# Changing a nanobody against a DNA repair methyltransferase

The starting design is a 113-residue nanobody, modelled with its CDR1 and CDR2 loops against a methylated-DNA--[protein]-cysteine S-methyltransferase from Verrucomicrobiota. All structures and binding effects here are computed, and none is measured.

Target: MLCYDTYVLGNLTCTYVFTDVGLVSFEPEAKATKWRPSADWRRRLDDHFSGKSKLTDFDMAGTAFQKTVWRAIADIPRGETRTYTELAQIVGKPKAARAVASACAQNPLLFVIPCHRVVAKHGLGGYKYGTALKQQLLEQELC

Starting nanobody: DVQLQASGGGSVQAGGSLRLSCVASQNSLRAFSSGWYRQVPGSQRERVALILLGLTSYAGSVEGRFTISRDNAKNSIYLQMNNLKPEDSAVYYCRAETRDTYWGQGTQVTVSS

Co-folded model of the target and the binder:
Amino acid sequence: MLCYDTYVLGNLTCTYVFTDVGLVSFEPEAKATKWRPSADWRRRLDDHFSGKSKLTDFDMAGTAFQKTVWRAIADIPRGETRTYTELAQIVGKPKAARAVASACAQNPLLFVIPCHRVVAKHGLGGYKYGTALKQQLLEQELC
Amino acid sequence: DVQLQASGGGSVQAGGSLRLSCVASQNSLRAFSSGWYRQVPGSQRERVALILLGLTSYAGSVEGRFTISRDNAKNSIYLQMNNLKPEDSAVYYCRAETRDTYWGQGTQVTVSS
């Protein structure tokens, strides 16, 4: 059964979807959805964003390669980065850096899976919501 | 396009307080981050305070004296500046990050000793 709720991060009203298996999506937009409203996950998200615990229960749609990449990104600690090439090595596909970058762009769990922590060898690389935001996220994590 | 309107600057003696306001011209500003920056002539803008995804941070030089806040109903962010010092004198700019970067026009703060 697909459930949904909204979650406020500062000035954003985000929309997320979950199942009894885990988190399906987290998006920075208030969306009308036909899924069942449920507040059951609100504390888990509070604990995740406050750093009290780390979410690990995901029910993402994607290829096996994409899910492997997203789970590897989820393991990058706050204040650290990995290059696309390093992440490709970590997931056992050392020549697949472009495919890793494509998987980052398809991240279904914005902020929860910290794709802003994946960077190019010589610079930030891209980010779905702009490189200025990516830089602010990384800078805040170094404080 | 989003227009940011900063106000609340002025002249004050050292030890005084000011409250800056920044209003977005759109009905609802959906920003990933909002903040206050300041600039003295001949220097680069420096970040003073930031709200990023609900978490606040401050430059070390203002921590404990300045407080950033937001009023979503008024589409506004504020900077409460207490115990002002002459080195706080600058033009203060608000900034918002959506997918794009938006700056306010600035408001002058002058602190006399």
């Amino acid at each position: 059964m697909l459930c949904y709720d909204t979650y406020v991060l500062g000035n954003l009203t985000c929309t997320y979807v979950f199942t009894d298996v885990g988190l399906v999506s987290f998006e920075p937009e208030a969306k009308a959805t036909k899924w069942r409203p449920s507040a059951d996950w609100r504390r888990r998200l509070d604990d995740h964003f406050s750093g009290k615990s780390k979410l690990t229960d995901f029910d993402m749609a994607g290829t096996a390669f994409q899910k492997t990449v997203w789970r590897a990104i989820a393991d990058i600690p706050r204040g650290e980065t990995r290059t696309y090439t390093e992440l490709a090595q970590i997931v056992g596909k050392p020549k697949a850096a472009r495919a890793v970058a494509s998987a980052c762009a398809q991240n279904p769990l914005l902020f929860v899976i910290p794709c802003h922590r994946v960077v190019a060898k010589h610079g930030l690389g891209g980010y779905k919501y702009g490189t200025a935001l990516k830089q602010q996220l990384l800078e805040q994590e170094l404080c | 396009d989003v227009q940011l309107q900063a106000s609340g600057g002025g002249s004050v003696q050292a030890g005084g307080s000011l409250r800056l306001s920044c209003v977005a011209s759109q009905n609802s500003l959906r920003a990933f981050s909002s903040g206050w920056y300041r600039q003295v002539p001949g220097s680069q803008r420096e970040r003073v305070a930031l709200i990023l995804l609900g978490l606040t941070s401050y430059a070390g030089s203002v921590e404990g004296r300045f407080t950033i806040s937001r009023d979503n109903a008024k589409n506004s962010i504020y900077l409460q500046m207490n115990n002002l010092k002459p080195e706080d004198s600058a033009v203060y700019y608000c900034r918002a990050e959506t997918r794009d970067t938006y700056w306010g026009q600035g408001t002058q703060v002058t602190v006399s000793s």

With each chain numbered sequentially, the binder's Phe32 in CDR1 sits among the target's Leu12, Pro28, Phe111, Tyr129 and Leu133. In CDR2, Leu53 touches target Phe111, and Leu52 lies along a target helix at Gln136, Leu137 and Gln140. The binder's Ser33 hydrogen-bonds to that helix at Gln136, and its Arg47 forms a salt bridge with Glu139.

Each step changes the nanobody, starting from the best design so far, and is judged against that design.

## Step 1: arginine 30 to asparagine, threonine 56 to proline

Problem: Does this variant gain or lose predicted affinity?

Solution: It gains, and both changes stay. In CDR1, Arg30 only grazes target Asn11 and Leu12, while the shorter Asn30 settles against Leu12. Position 56 in CDR2 has no lasting target contact either way. The binder's Leu55 gains a backbone hydrogen bond to target Gln140 and its Glu97 meets target Leu133, though the Arg47 salt bridge goes.

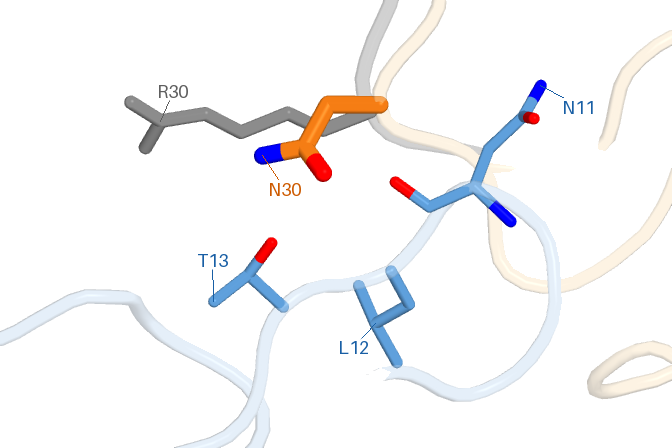
Arginine 30 to asparagine near target Asn11, Leu12 and Thr13, with the old side chain gray, the new one orange and the target blue. These views use one predicted model apiece and draw its polar contacts as dashes; some don't hold up in repeat predictions, and the text doesn't count them.

## Step 2: phenylalanine 32 to tryptophan, leucine 53 to tyrosine

Problem: Do these changes tend to improve or spoil predicted binding?

Solution: They spoil it badly, leaving no reliable bound structure. Phe32 occupies a hydrophobic pocket, and Leu53 rests on target Leu9 and Phe111 beside it. Larger rings may not fit.

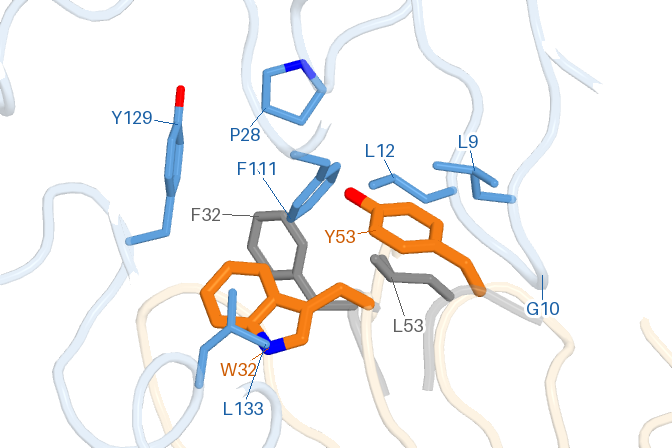
Trp32 and Tyr53 laid onto the earlier pose, near target Leu9, Leu12 and Phe111.

## Step 3: phenylalanine 32 to tyrosine, leucine 52 to tyrosine

Problem: Would these tyrosines tighten or loosen the modelled grip?

Solution: Loosen it greatly, and the binder's position becomes uncertain. One adds a hydroxyl to the greasy pocket, and the other replaces the leucine lying along the target helix. Either could be responsible.

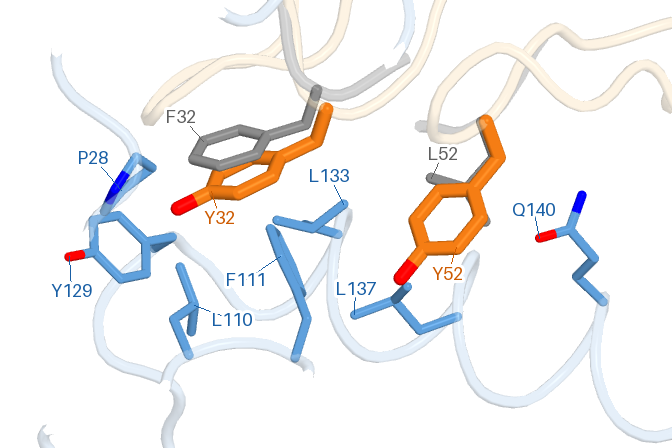
Tyr32 and Tyr52 laid onto the earlier pose, near target Phe111, Leu133 and Leu137.

## Step 4: leucine 53 to tryptophan, arginine 95 to glutamine

Problem: Is this pair a help, a hindrance or neither?

Solution: A large predicted hindrance, with no dependable pose. Arg95 in CDR3 only brushes target Ala132 and Gln136, so losing Leu53's fit against target Leu9 and Phe111 seems the likelier cause.

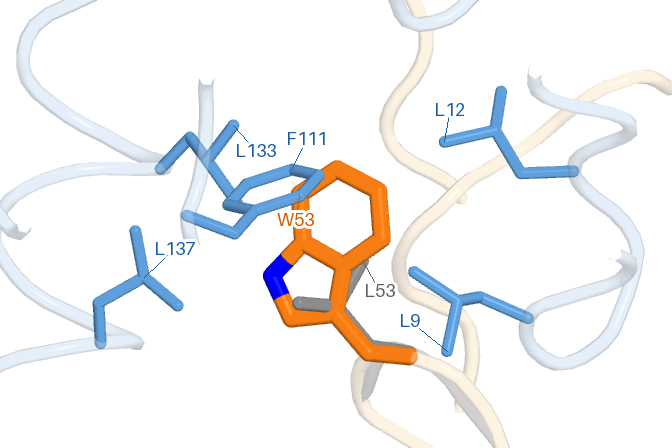
Leucine 53 to tryptophan laid onto the earlier pose, near target Leu9 and Phe111.

## Step 5: phenylalanine 32 to tryptophan, leucine 53 to methionine

Problem: This variant binds better than the best design so far. Agree or disagree?

Solution: Disagree; it is predicted to bind far worse, without a settled pose. Flexible, hydrophobic methionine is a gentler substitute for Leu53 than tyrosine, yet it does not rescue the Trp32 design.

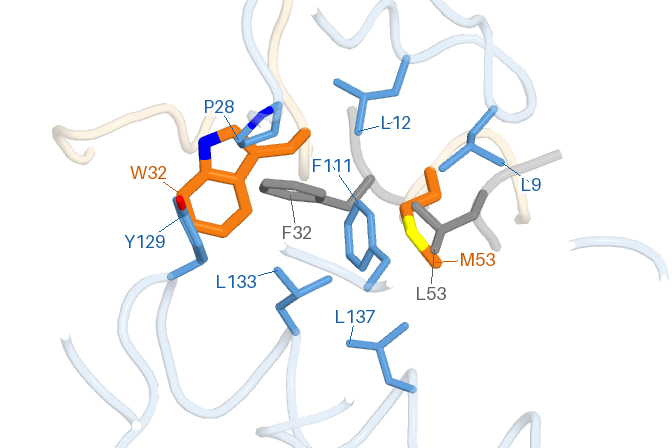
Trp32 and Met53 near target Leu9, Leu12, Phe111 and Leu133.

## Step 6: alanine 31 to leucine, arginine 95 to tyrosine

Problem: Does affinity rise or fall with this pair?

Solution: It is predicted to rise, and both changes carry forward. Ala31 hardly reaches target Asn11, whereas Leu31 leans on it and makes a backbone-to-backbone hydrogen bond. Tyr95 turns a glancing contact with target Gln136 into a hydrogen bond, which suits that polar amide.

The binder's Leu52 also gains a backbone hydrogen bond to target Gln140, and its Leu53 reaches target Leu12, while Glu97 leaves target Leu133. The two changes' shares cannot be separated.

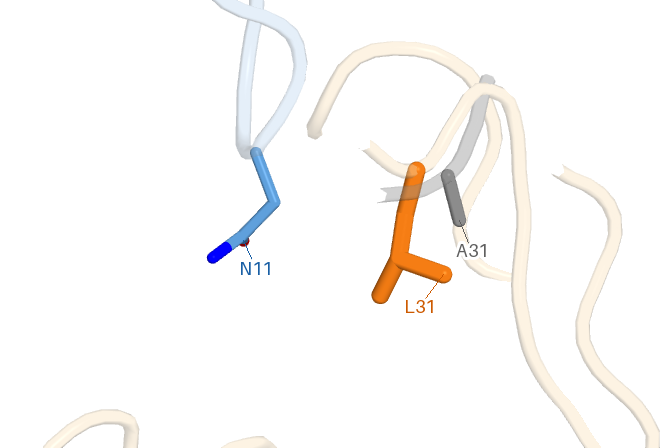
Alanine 31 to leucine beside target Asn11.

## Step 7: phenylalanine 32 to isoleucine, glycine 54 to glutamate

Problem: Is binding likely to improve or suffer?

Solution: It suffers heavily in the prediction, which finds no convincing pose. Isoleucine may underfill Phe32's pocket, and glutamate adds bulk and charge where Gly54 in CDR2 skims target Gly10.

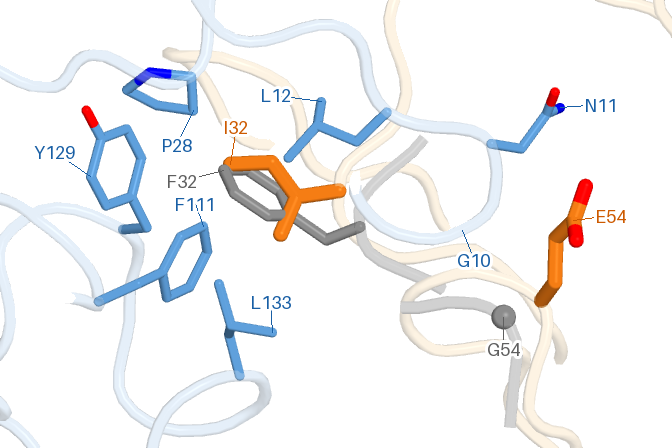
Ile32 and Glu54 near target Gly10, Leu12 and Phe111.

## Step 8: leucine 31 to tyrosine, phenylalanine 32 to tyrosine

Problem: Does the grip tighten or loosen?

Solution: The modelled grip loosens sharply. Tyr31 keeps the backbone bond to target Asn11 but no longer rests against it. Tyr32 stays in the pocket but loses target Phe111, perhaps because of its hydroxyl. In CDR2, Leu52's hydrogen bond and Leu53's contact with target Leu12 also go.

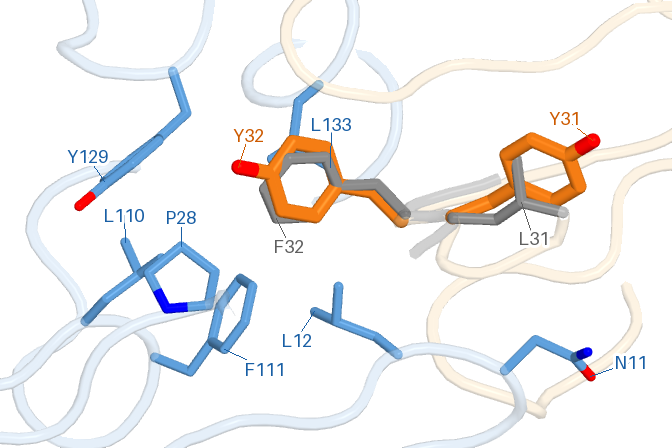
Tyr31 and Tyr32 near target Asn11, Leu12 and Phe111.

## Step 9: leucine 52 to isoleucine, leucine 53 to arginine

Problem: What is the verdict: help, hindrance or neither?

Solution: A severe predicted hindrance, with no trustworthy placement. Arginine brings charge to where Leu53 meets target Leu9, Leu12 and Phe111, all hydrophobic. Isoleucine's earlier branch may also sit poorly against the target helix.

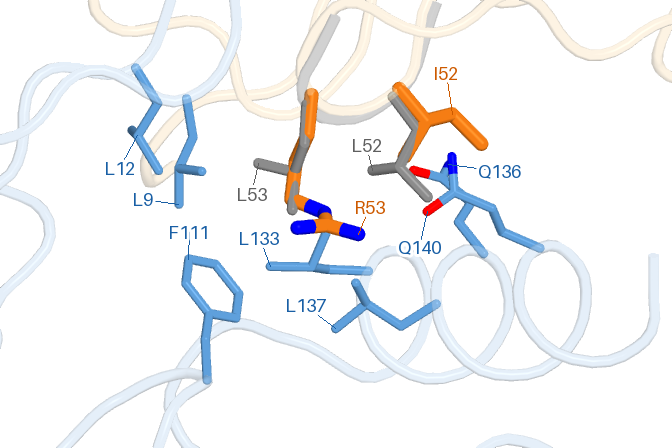
Ile52 and Arg53 laid onto the earlier pose, near target Leu9, Phe111 and Gln140.

## Step 10: phenylalanine 32 to arginine, leucine 52 to isoleucine

Problem: This pair makes a better binder. True or false?

Solution: False; predicted binding is much worse and the pose is unresolved. Burying a charge in Phe32's pocket is probably costly, though Ile52 may contribute.

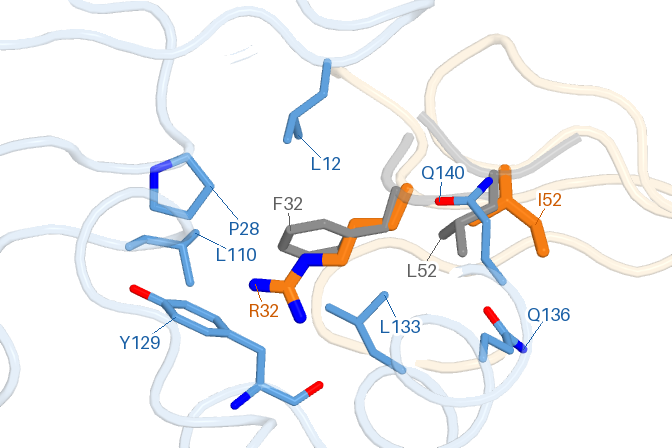
Arg32 and Ile52 laid onto the earlier pose, near target Leu12, Leu133 and Gln136.

## Step 11: leucine 31 to alanine, proline 56 to threonine

Problem: Does restoring these starting residues gain or lose affinity?

Solution: It loses predicted affinity. Ala31 bonds through its backbone to target Asn11 and Leu12 but lacks leucine's side-chain contact, and position 56 still stays clear of the target. The binder's Ser34 and Arg70 gain hydrogen bonds, while Asn72 loses one and Leu53 leaves target Leu12. Leucine's packing may matter, or proline may stiffen CDR2.

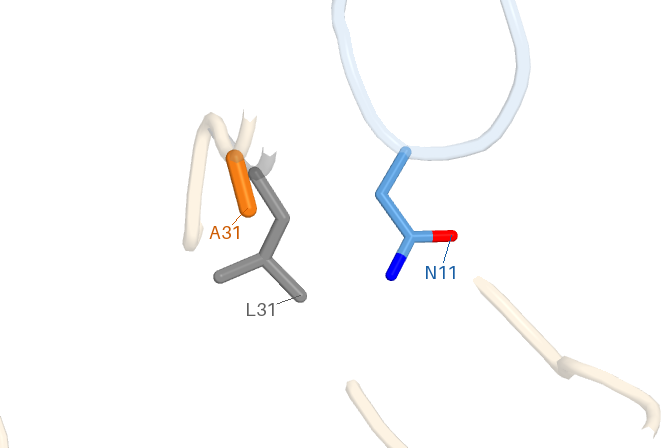
Leucine 31 to alanine beside target Asn11.

## Step 12: glycine 54 to phenylalanine, tyrosine 95 to asparagine

Problem: Do these changes improve or spoil binding?

Solution: They spoil predicted binding severely, and no clear pose emerges. Asparagine may be too short to keep Tyr95's bond to target Gln136, and a ring at 54 may crowd target Gly10.

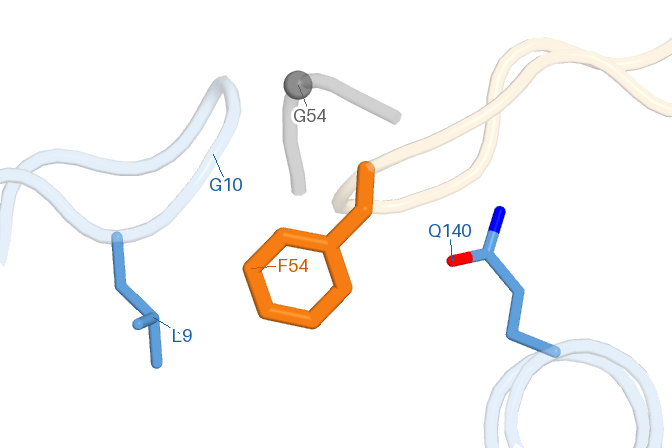
Glycine 54 to phenylalanine near target Leu9, Gly10 and Gln140.

## Step 13: asparagine 30 to aspartate, phenylalanine 32 to tryptophan

Problem: Is the hold on the target tighter or looser?

Solution: Much looser, as modelled. Trp32 keeps the pocket contacts and adds target Leu110, but neighboring Leu31 loses target Asn11. Asp30 still touches target Leu12 but drops Asn30's hydrogen bonds to the backbone of target Thr13 and Pro28, plausibly because its carboxylate cannot donate them.

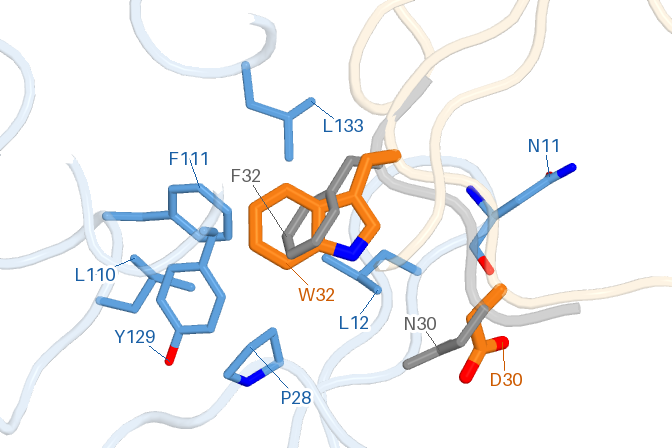
Asp30 and Trp32 near target Asn11, Leu12, Pro28 and Leu110.

## Step 14: arginine 99 to phenylalanine

Problem: Does this change help or hinder?

Solution: It greatly hinders predicted binding. In CDR3, Arg99 lightly touches target Pro28, Glu29 and Tyr129, while Phe99 presses against them. However, Leu31 loses its packing with target Asn11, and Leu53 with target Leu12. Removing a positive charge near acidic Glu29 may also hurt.

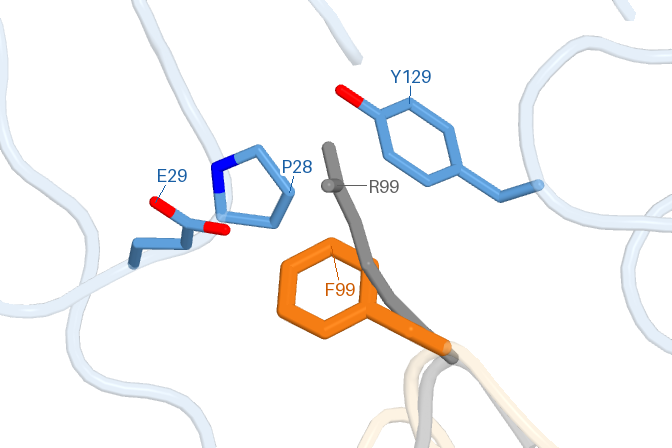
Arginine 99 to phenylalanine near target Pro28, Glu29 and Tyr129.

## Step 15: glutamate 97 to isoleucine

Problem: This variant binds better. Agree or disagree?

Solution: Agree, by prediction, and the change stays. In CDR3, Glu97 only skirts target Tyr129 and Ala132, while Ile97 nestles against Ala132 and Leu133, a nonpolar patch that probably prefers a hydrocarbon. The binder's Leu31 adds a backbone bond to target Leu12, Phe32 reaches target Leu110, and Tyr37 bonds to target Gln136. Leu55 and Arg70 give up some contact.

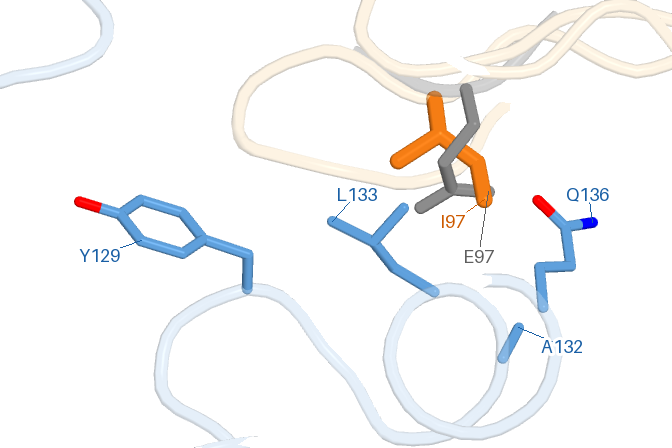
Glutamate 97 to isoleucine near target Tyr129, Ala132, Leu133 and Gln136.

## What this target wants

The best design overall carries Asn30, Leu31, Pro56, Tyr95 and Ile97. It has a confidently modelled interface and is predicted to bind far better than the start.

Final nanobody: DVQLQASGGGSVQAGGSLRLSCVASQNSLNLFSSGWYRQVPGSQRERVALILLGLPSYAGSVEGRFTISRDNAKNSIYLQMNNLKPEDSAVYYCYAITRDTYWGQGTQVTVSS

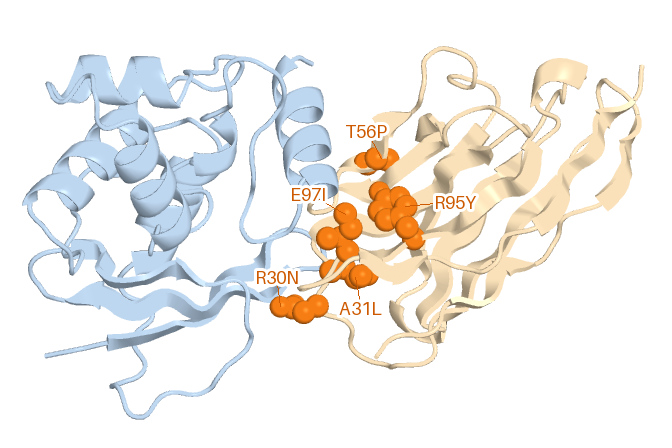
The final complex, with the target pale blue, the binder pale orange and changed side chains as orange spheres.

The predictions favor a hydrophobic center on the binder: Phe32 in the pocket, Leu53 against target Leu12 and Phe111, and Leu52 and Ile97 along the helix. Around it, they favor Asn30 and Leu31 bonding to the target's backbone, and Ser33, Tyr37 and Tyr95 bonding to target Gln136. They also favor keeping Arg99, which ends up in a salt bridge with target Glu29.

They argue against a charge at 97 or phenylalanine at 99. Every variant replacing Phe32, Leu52, Leu53 or Gly54 fares far worse, although those changes all come in pairs. The safest reading is to keep that center free of added bulk and charge, and to improve the loose contacts around its rim.